Side-chain replacements in a nanobody against a HicB antitoxin

The target is a type II toxin-antitoxin system HicB family antitoxin from an Acidobacteriota bacterium: MAVVHIEAEIPWRIRRVYGEHWVGICDPLELTVESETWADLMEDIALTLDAMLHDLLSNNELDQFLQDRGWTAHGPTDGAEAVRFDVPFIPALVQPDDSTAAFHR

The starting nanobody, numbered sequentially along its chain, is: QVQLVESGGGSVQAGGSLRLSCAASGSISSFFRLGWFRQAPGKEREGVAALYRRLNYTYYANSVKGRFTVSLDNAKNTVYLQMNSLKPEDTALYYCAAGELSAGPGYYDGSDNYWGQGTQVTVSA

Structure prediction before any mutation:
Amino acid sequence: MAVVHIEAEIPWRIRRVYGEHWVGICDPLELTVESETWADLMEDIALTLDAMLHDLLSNNELDQFLQDRGWTAHGPTDGAEAVRFDVPFIPALVQPDDSTAAFHR
Amino acid sequence: QVQLVESGGGSVQAGGSLRLSCAASGSISSFFRLGWFRQAPGKEREGVAALYRRLNYTYYANSVKGRFTVSLDNAKNTVYLQMNSLKPEDTALYYCAAGELSAGPGYYDGSDNYWGQGTQVTVSA
């Protein structure tokens, strides 16, 4: 498994929905993820970003997608090996009991 | 063990619509990716559309964007593919596929998927 490291700043707003689960929202990419635990949410966000880049690669759209956003990719370019994308993201927890604060972006 | 059964294929004239269904005979809660592949005679199998559980993200091949919609009915354990504005080049055997969380190229090219037997879609000019 070859790893391609992505340089990007990808903000995610994270909040707990009352009682039961976690929601992450990425406004720049228009993505929403829901998971049962914080750890599951972090894993699901990482998997989503990896899957999205694989889908873009499948459509021959990855290079343009990265260029349009100023993201860069570093790692092996040999297409003979399996590739995993390591896509960083920036989670920011919204504090649920502060009703006067704006949602953290 | 999960079995996937496709239905809804058939023959239609260009410009027509079809809705494919894929019923799962087991829990789909462990699957990360649910979707559709197709294979035309003499061509390689290609991904058509996919959705990712617990996410609002969906994938569509460029050739079907704006015409096809994938969806999931959790209560019925059924994945749908709504195909509108069909073209003769959409003629193919359509497969439902389900993938668990895994790493590696098989995950995205379908080699690690659970597969249905396929349903034929034929679009005449």
């Amino acid at each position: 498994m070859a790893v391609v490291h992505i340089e990007a700043e990808i903000p995610w707003r994270i909040r707990r929905v009352y009682g039961e689960h976690w929601v992450g929202i990425c406004d720049p990419l228009e993505l929403t993820v829901e998971s049962e635990t914080w750890a599951d949410l972090m894993e699901d966000i990482a998997l989503t970003l990896d899957a999205m880049l694989h889908d873009l690669l499948s459509n021959n759209e990855l290079d343009q997608f990265l260029q349009d956003r100023g993201w860069t990719a570093h790692g092996p370019t040999d297409g003979a090996e399996a590739v995993r994308f390591d896509v960083p993201f920036i989670p920011a927890l919204v504090q649920p009991d502060d009703s006067t604060a704006a949602f953290h972006r | 063990q999960v079995q996937l059964v496709e239905s809804g294929g058939g023959s239609v004239q260009a410009g027509g619509s079809l809705r494919l269904s894929c019923a799962a005979s087991g829990s789909i809660s462990s699957f990360f990716r649910l979707g559709w592949f197709r294979q035309a005679p003499g061509k390689e199998r290609e991904g058509v559309a996919a959705l990712y559980r617990r996410l609002n993200y969906t994938y569509y091949a460029n050739s079907v964007k704006g015409r096809f919609t994938v969806s999931l009915d959790n209560a019925k354990n059924t994945v749908y593919l709504q195909m509108n504005s069909l073209k003769p080049e959409d003629t193919a055997l359509y497969y439902c596929a389900a993938g668990e969380l895994s790493a590696g190229p098989g995950y995205y090219d379908g080699s690690d998927n659970y597969w249905g037997q396929g349903t034929q879609v034929t679009v005449s000019a």

All structures and effects described here are computed predictions, and none has been tested in the laboratory.

1. Problem: Is A103G predicted to make this nanobody a better binder? Solution: No, it comes out about the same. In CDR3, A103 only grazes target M1, and glycine keeps no lasting contact, so the methyl group seems to contribute little. The starting design remains the current lead.

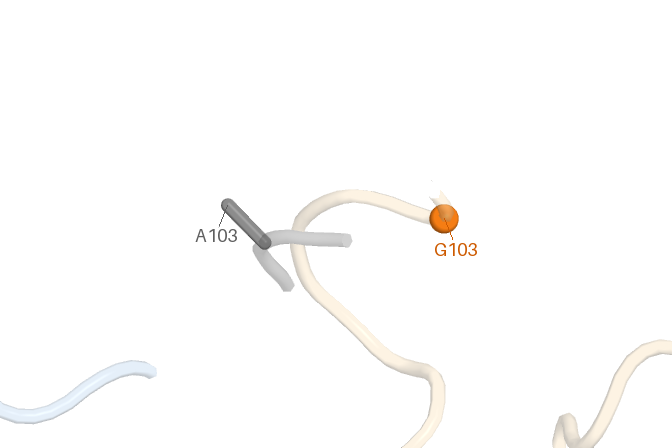
The A103G site, with no target residue near enough to draw; close-ups show old side chains in gray, new ones in orange and target residues in blue. Dashes in these pictures mark polar contacts in a single prediction; the discussion ignores those that don't recur across predictions.

2. Problem: Is the interaction likely to be reinforced by G110F? Solution: No, it is likely undermined. G110 in CDR3 has no regular partner on the target. The mutant cannot be placed reliably, so its contacts offer no explanation.

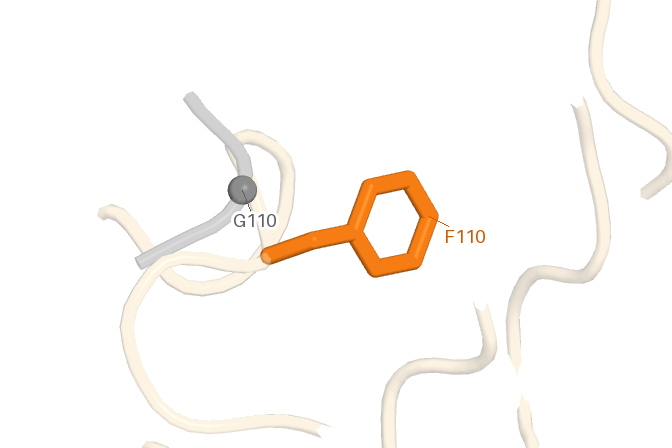
G110F overlaid on the earlier pose, with no target residue in range.

3. Problem: Should the Y57E mutant bind worse than the current lead? Solution: Yes, it is predicted to be far worse. Y57 in CDR2 rests against target L31 and M52 and hydrogen-bonds to target D55. Glutamate leaves the pose uncertain, plausibly because it puts a charge beside nonpolar residues and an acid.

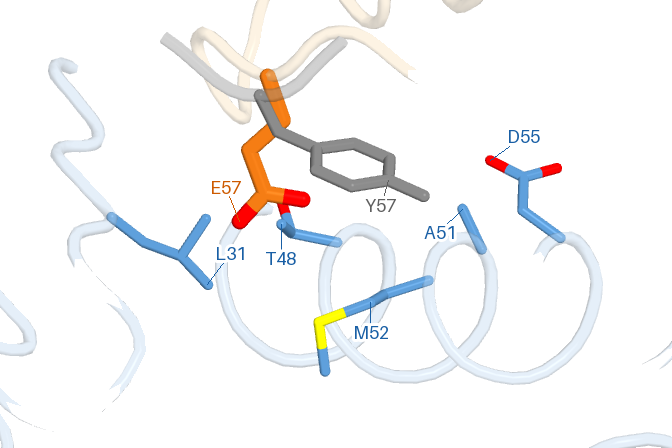
Y57E overlaid on the earlier pose, near target L31, M52 and D55.

4. Problem: Does N56D make a better binder in the prediction? Solution: Yes, a far better one. N56 in CDR2 hydrogen-bonds to the backbone of target T32, whereas aspartate only brushes that residue, and the nanobody shifts. Binder Y57 gains contact with target T48, and binder Y59 gains hydrogen bonds to target E61 and the D55 backbone. Binder Y57 loses its bond to D55, and binder Y60 and N62 lose backbone bonds to target N59. The benefit probably comes from this repositioning. The mutant becomes the current lead.

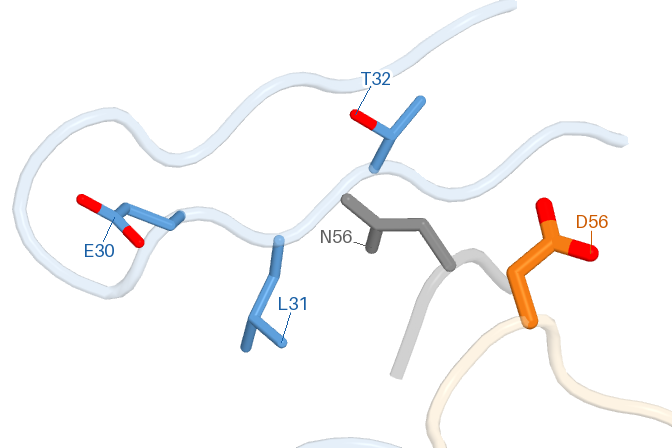
N56D beside target E30, L31 and T32.

5. Problem: Is Y52L likely to strengthen the interaction? Solution: No, it is likely to weaken it greatly. Y52 in CDR2 lies against target A51 and hydrogen-bonds to target D55. Leucine offers neither ring nor hydroxyl, and no dependable pose emerges.

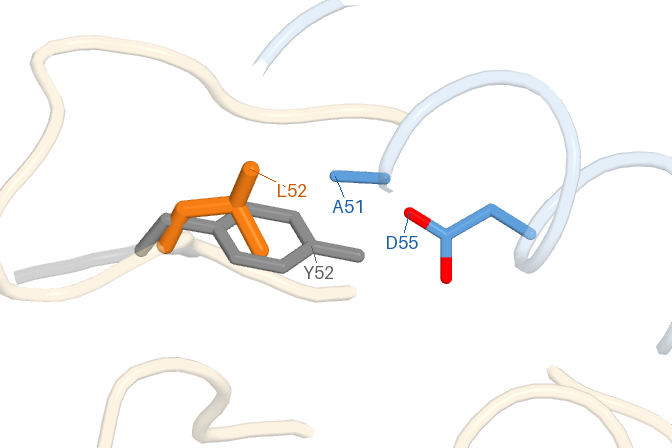
Y52L overlaid on the earlier pose, near target A51 and D55.

6. Problem: Should we expect G110E to bind worse than the current lead? Solution: Yes, far worse. G110 now lightly touches target H54 and V83, while the mutant has no clear placement. An added negative charge may be unwelcome near this acidic helix.

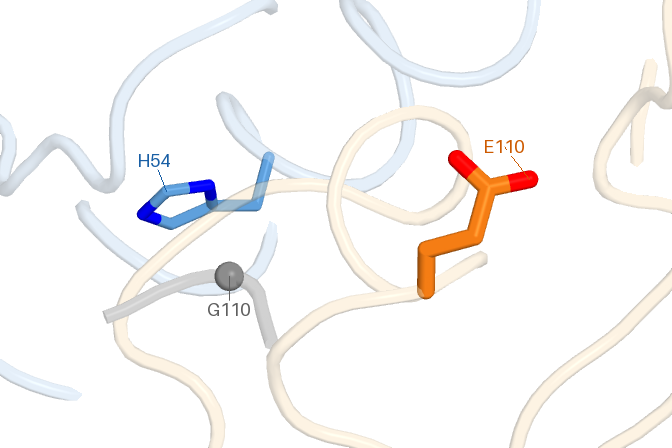
G110E overlaid on the earlier pose, near target H54.

7. Problem: Does N113D improve predicted binding? Solution: No, it makes little difference. Neither side chain at this CDR3 position keeps contact with the target, which may be why the charge is tolerated. The current lead stands.

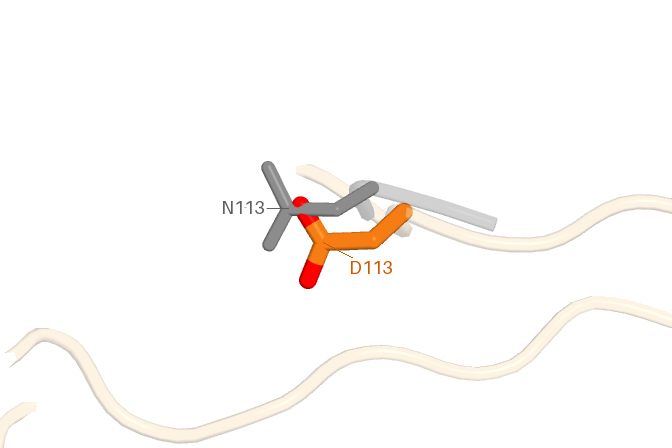
N113D, with no target residue close enough to show.

8. Problem: Is the interaction likely to be reinforced by Y52F? Solution: No, it is likely to be badly undermined. Phenylalanine keeps the ring that meets target A51 but lacks the hydroxyl that bonds to target D55, and the pose becomes unreliable. Together with Y52L, this suggests that the hydroxyl is crucial.

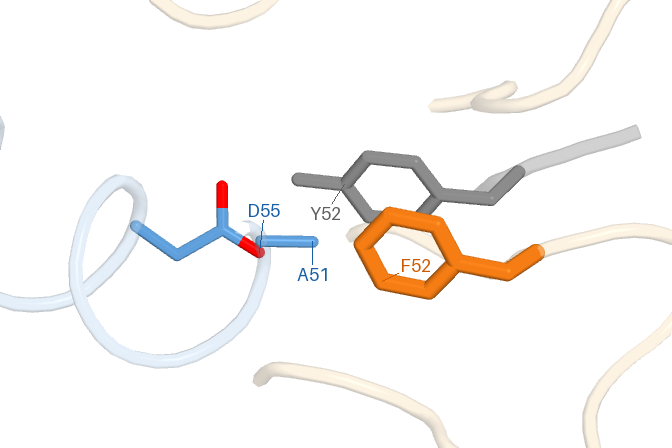
Y52F beside target A51 and D55.

9. Problem: Should the R54H mutant bind less well than the current lead? Solution: Yes, the prediction is far worse. R54 in CDR2 forms salt bridges with target E43 and D44 and leans on target L47. Histidine, shorter and mostly neutral, presumably cannot serve both acids, and the complex is left ill-defined.

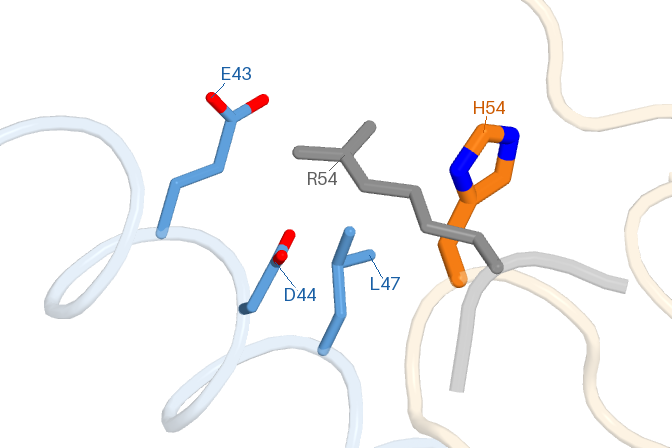
R54H overlaid on the earlier pose, near target E43, D44 and L47.

10. Problem: Is Y59T predicted to make a better binder? Solution: No, a far worse one. Y59 in CDR2 lies along target D55 and hydrogen-bonds to its backbone and to target N59 and E61. Threonine has a hydroxyl but probably too little reach, and no trustworthy pose results.

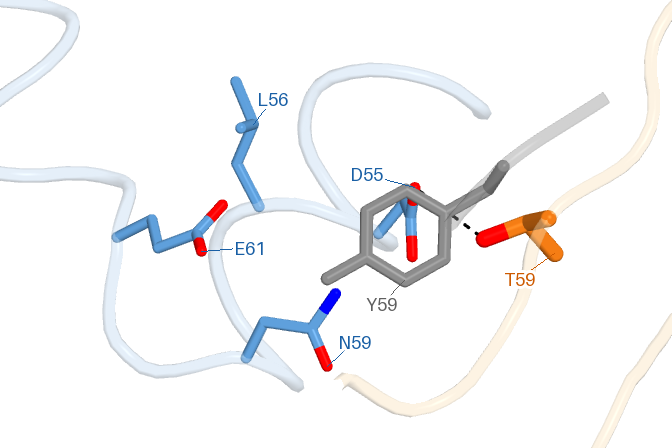
Y59T with target D55, L56, N59 and E61.

11. Problem: Is L101V likely to reinforce the interaction? Solution: No, it is likely to weaken it sharply. L101 in CDR3 just reaches target L47, and the shorter valine loses touch. The pose shifts: binder Y57 gains contact with target L31, but binder Y59 loses its bond to the target D55 backbone and binder Y108 leaves target H54. Even a light contact may help position the nanobody.

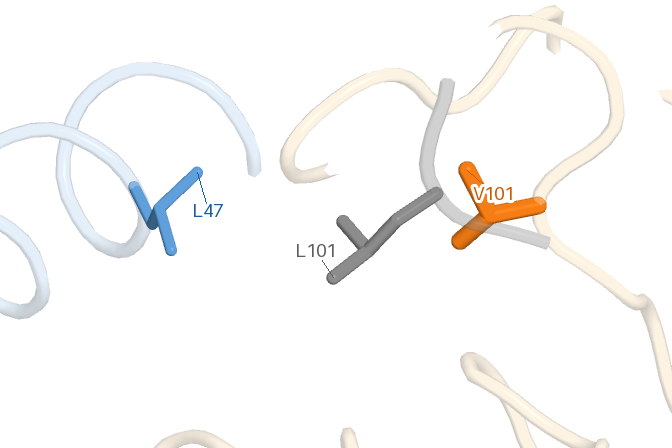
L101V beside target L47.

12. Problem: Should Y59S bind worse than the current lead? Solution: Yes, far worse by prediction. With serine replacing the tyrosine that links target D55, N59 and E61, the placement is again doubtful. Both small alcohols fall short, suggesting that the ring supplies necessary surface and reach.

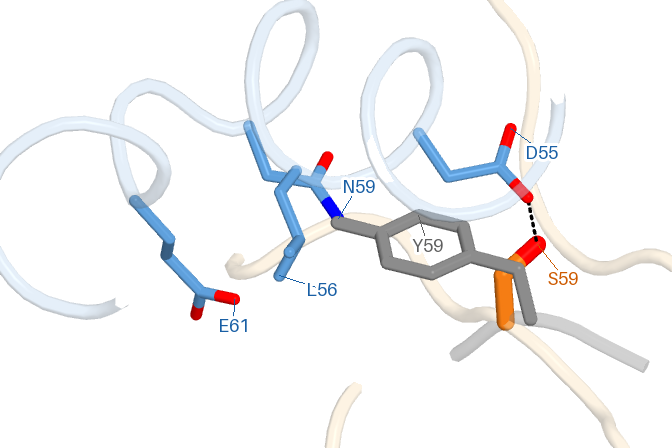
Y59S with target D55, L56, N59 and E61.

13. Problem: Does Y57K give a better predicted binder? Solution: No, a far worse one. In the current lead, Y57 nestles against target T48, A51 and M52, and lysine yields no convincing pose. Both charges have now fared poorly here, so this largely nonpolar patch seems to prefer an uncharged ring.

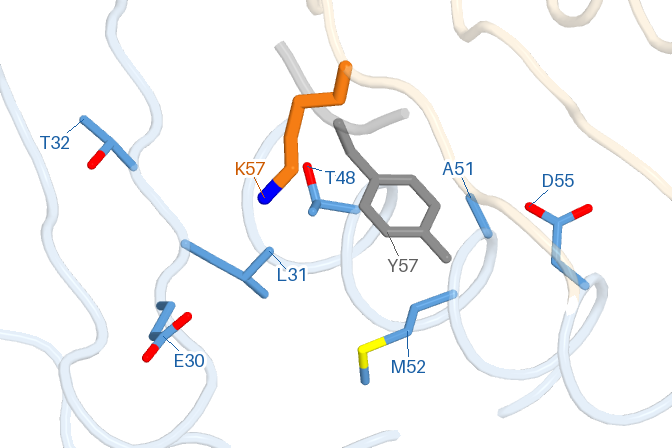
Y57K overlaid on the earlier pose, with target residues including T48, A51 and M52.

14. Problem: Is the interaction likely to be reinforced by G110F, now that the binder carries D56? Solution: Yes, it is likely reinforced. Where glycine skims target H54 and V83, the ring settles against target D50, A51 and H54, and binder D109 gains contact with target M1. The same replacement does worse in the starting design, so the shift accompanying N56D probably brings this surface within reach. This mutant becomes the current lead.

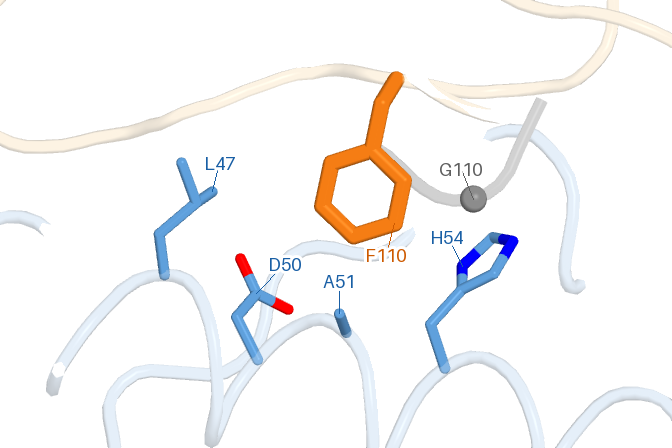
G110F with target L47, D50, A51 and H54, the old binder overlaid on the new pose.

15. Problem: Is the L55G mutant expected to bind worse than the current lead? Solution: Yes, far worse. L55 in CDR2 fits against target D44, L47 and T48, while glycine only grazes target T32 and V33. Binder D56 gains contact and a backbone hydrogen bond with T32, and binder R54 presses against D44. However, R54 loses its salt bridge to target E43, and binder D109 leaves target M1. The gains apparently cannot replace the leucine's packing and these lost contacts.

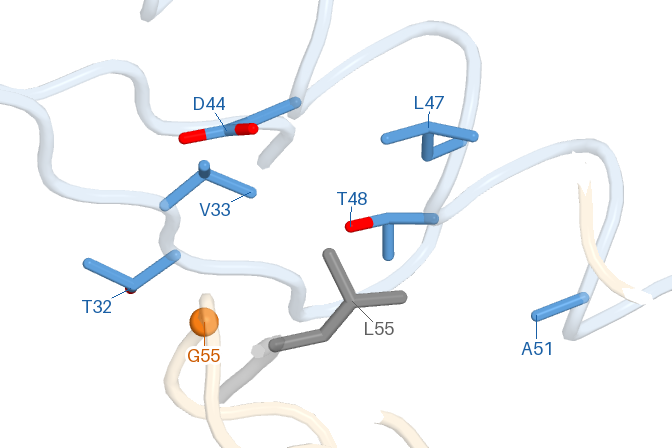
L55G among target T32, V33, D44, L47 and T48.

16. Problem: Is L101F predicted to make the binder better? Solution: No, far worse. Both side chains sit against target L47, but the mutant loses the contacts of binder L55 with target D44 and binder D109 with target M1. The ring may disturb its neighbours. Given the valine result too, leucine's size and shape seem to suit this spot.

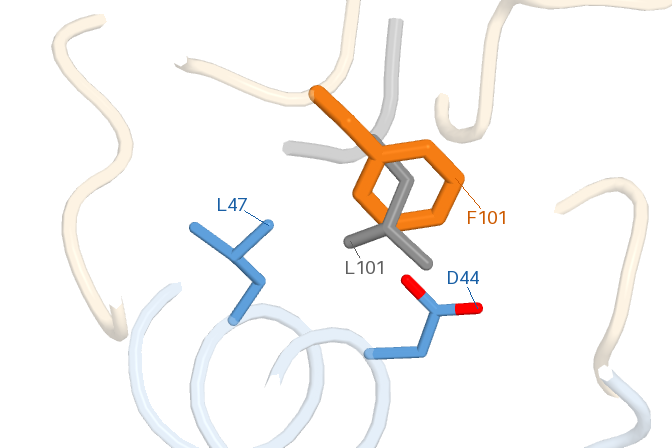
L101F near target D44 and L47, the old binder overlaid on the new pose.

17. Problem: Is G99L likely to strengthen the interaction? Solution: No, it is likely to weaken it. Neither residue at this CDR3 position holds a target contact, yet binder L55 again parts from target D44, and binder D109 from target M1. The effect is presumably indirect, perhaps through the loop's shape.

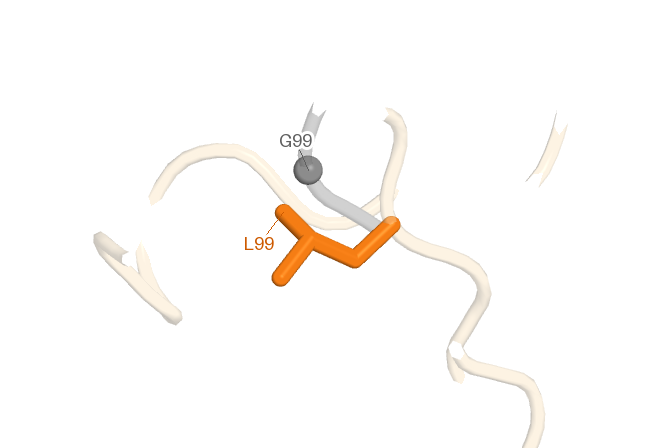
G99L, with no target residue within drawing distance.

18. Problem: Should N113D, added to the current lead with its F110, bind worse? Solution: No, predicted binding is about the same. Asparagine and aspartate again make no persistent contact with the target, and the replacement is not kept.

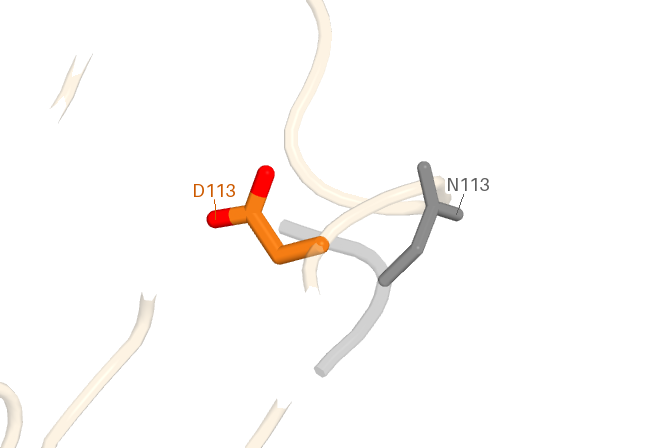
N113D, shown without any nearby target residue.

The best design carries N56D and G110F. It is predicted to bind far better than the start, with moderate confidence in its interface. Its sequence is: QVQLVESGGGSVQAGGSLRLSCAASGSISSFFRLGWFRQAPGKEREGVAALYRRLDYTYYANSVKGRFTVSLDNAKNTVYLQMNSLKPEDTALYYCAAGELSAGPGYYDFSDNYWGQGTQVTVSA

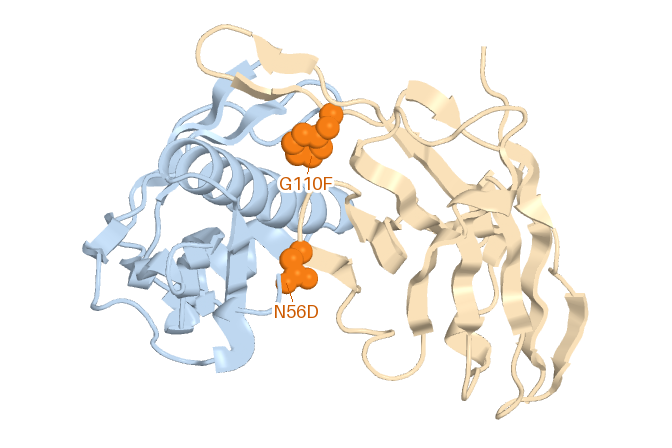
The final complex, with the target pale blue, the binder pale orange and the changed side chains as orange spheres.

What does this target want? The predictions favor a binder that covers its acidic helical face, from E43 to the neighbourhood of E61, pairing the acids while shielding the nonpolar surface between them. On the binder, that means a long, positive R54 for target E43 and D44, the hydroxyl of Y52 for target D55, and a full-length Y59 reaching target E61. Binder R33 also forms a salt bridge with D55, though it is never varied.

For packing, the predictions favor leucines at binder positions 55 and 101 around target L47, and tyrosine at 57 over target T48, A51 and M52. Aspartate at binder 56 appears to set the pose, and only alongside it does phenylalanine at 110 help, covering target D50, A51 and H54. They disfavor either charge at binder 57, glutamate at 110, trimming the side chains at 52, 54, 55 or 59, resizing L101, and adding bulk at G99. The replacements tried at binder 103 and 113 make little difference.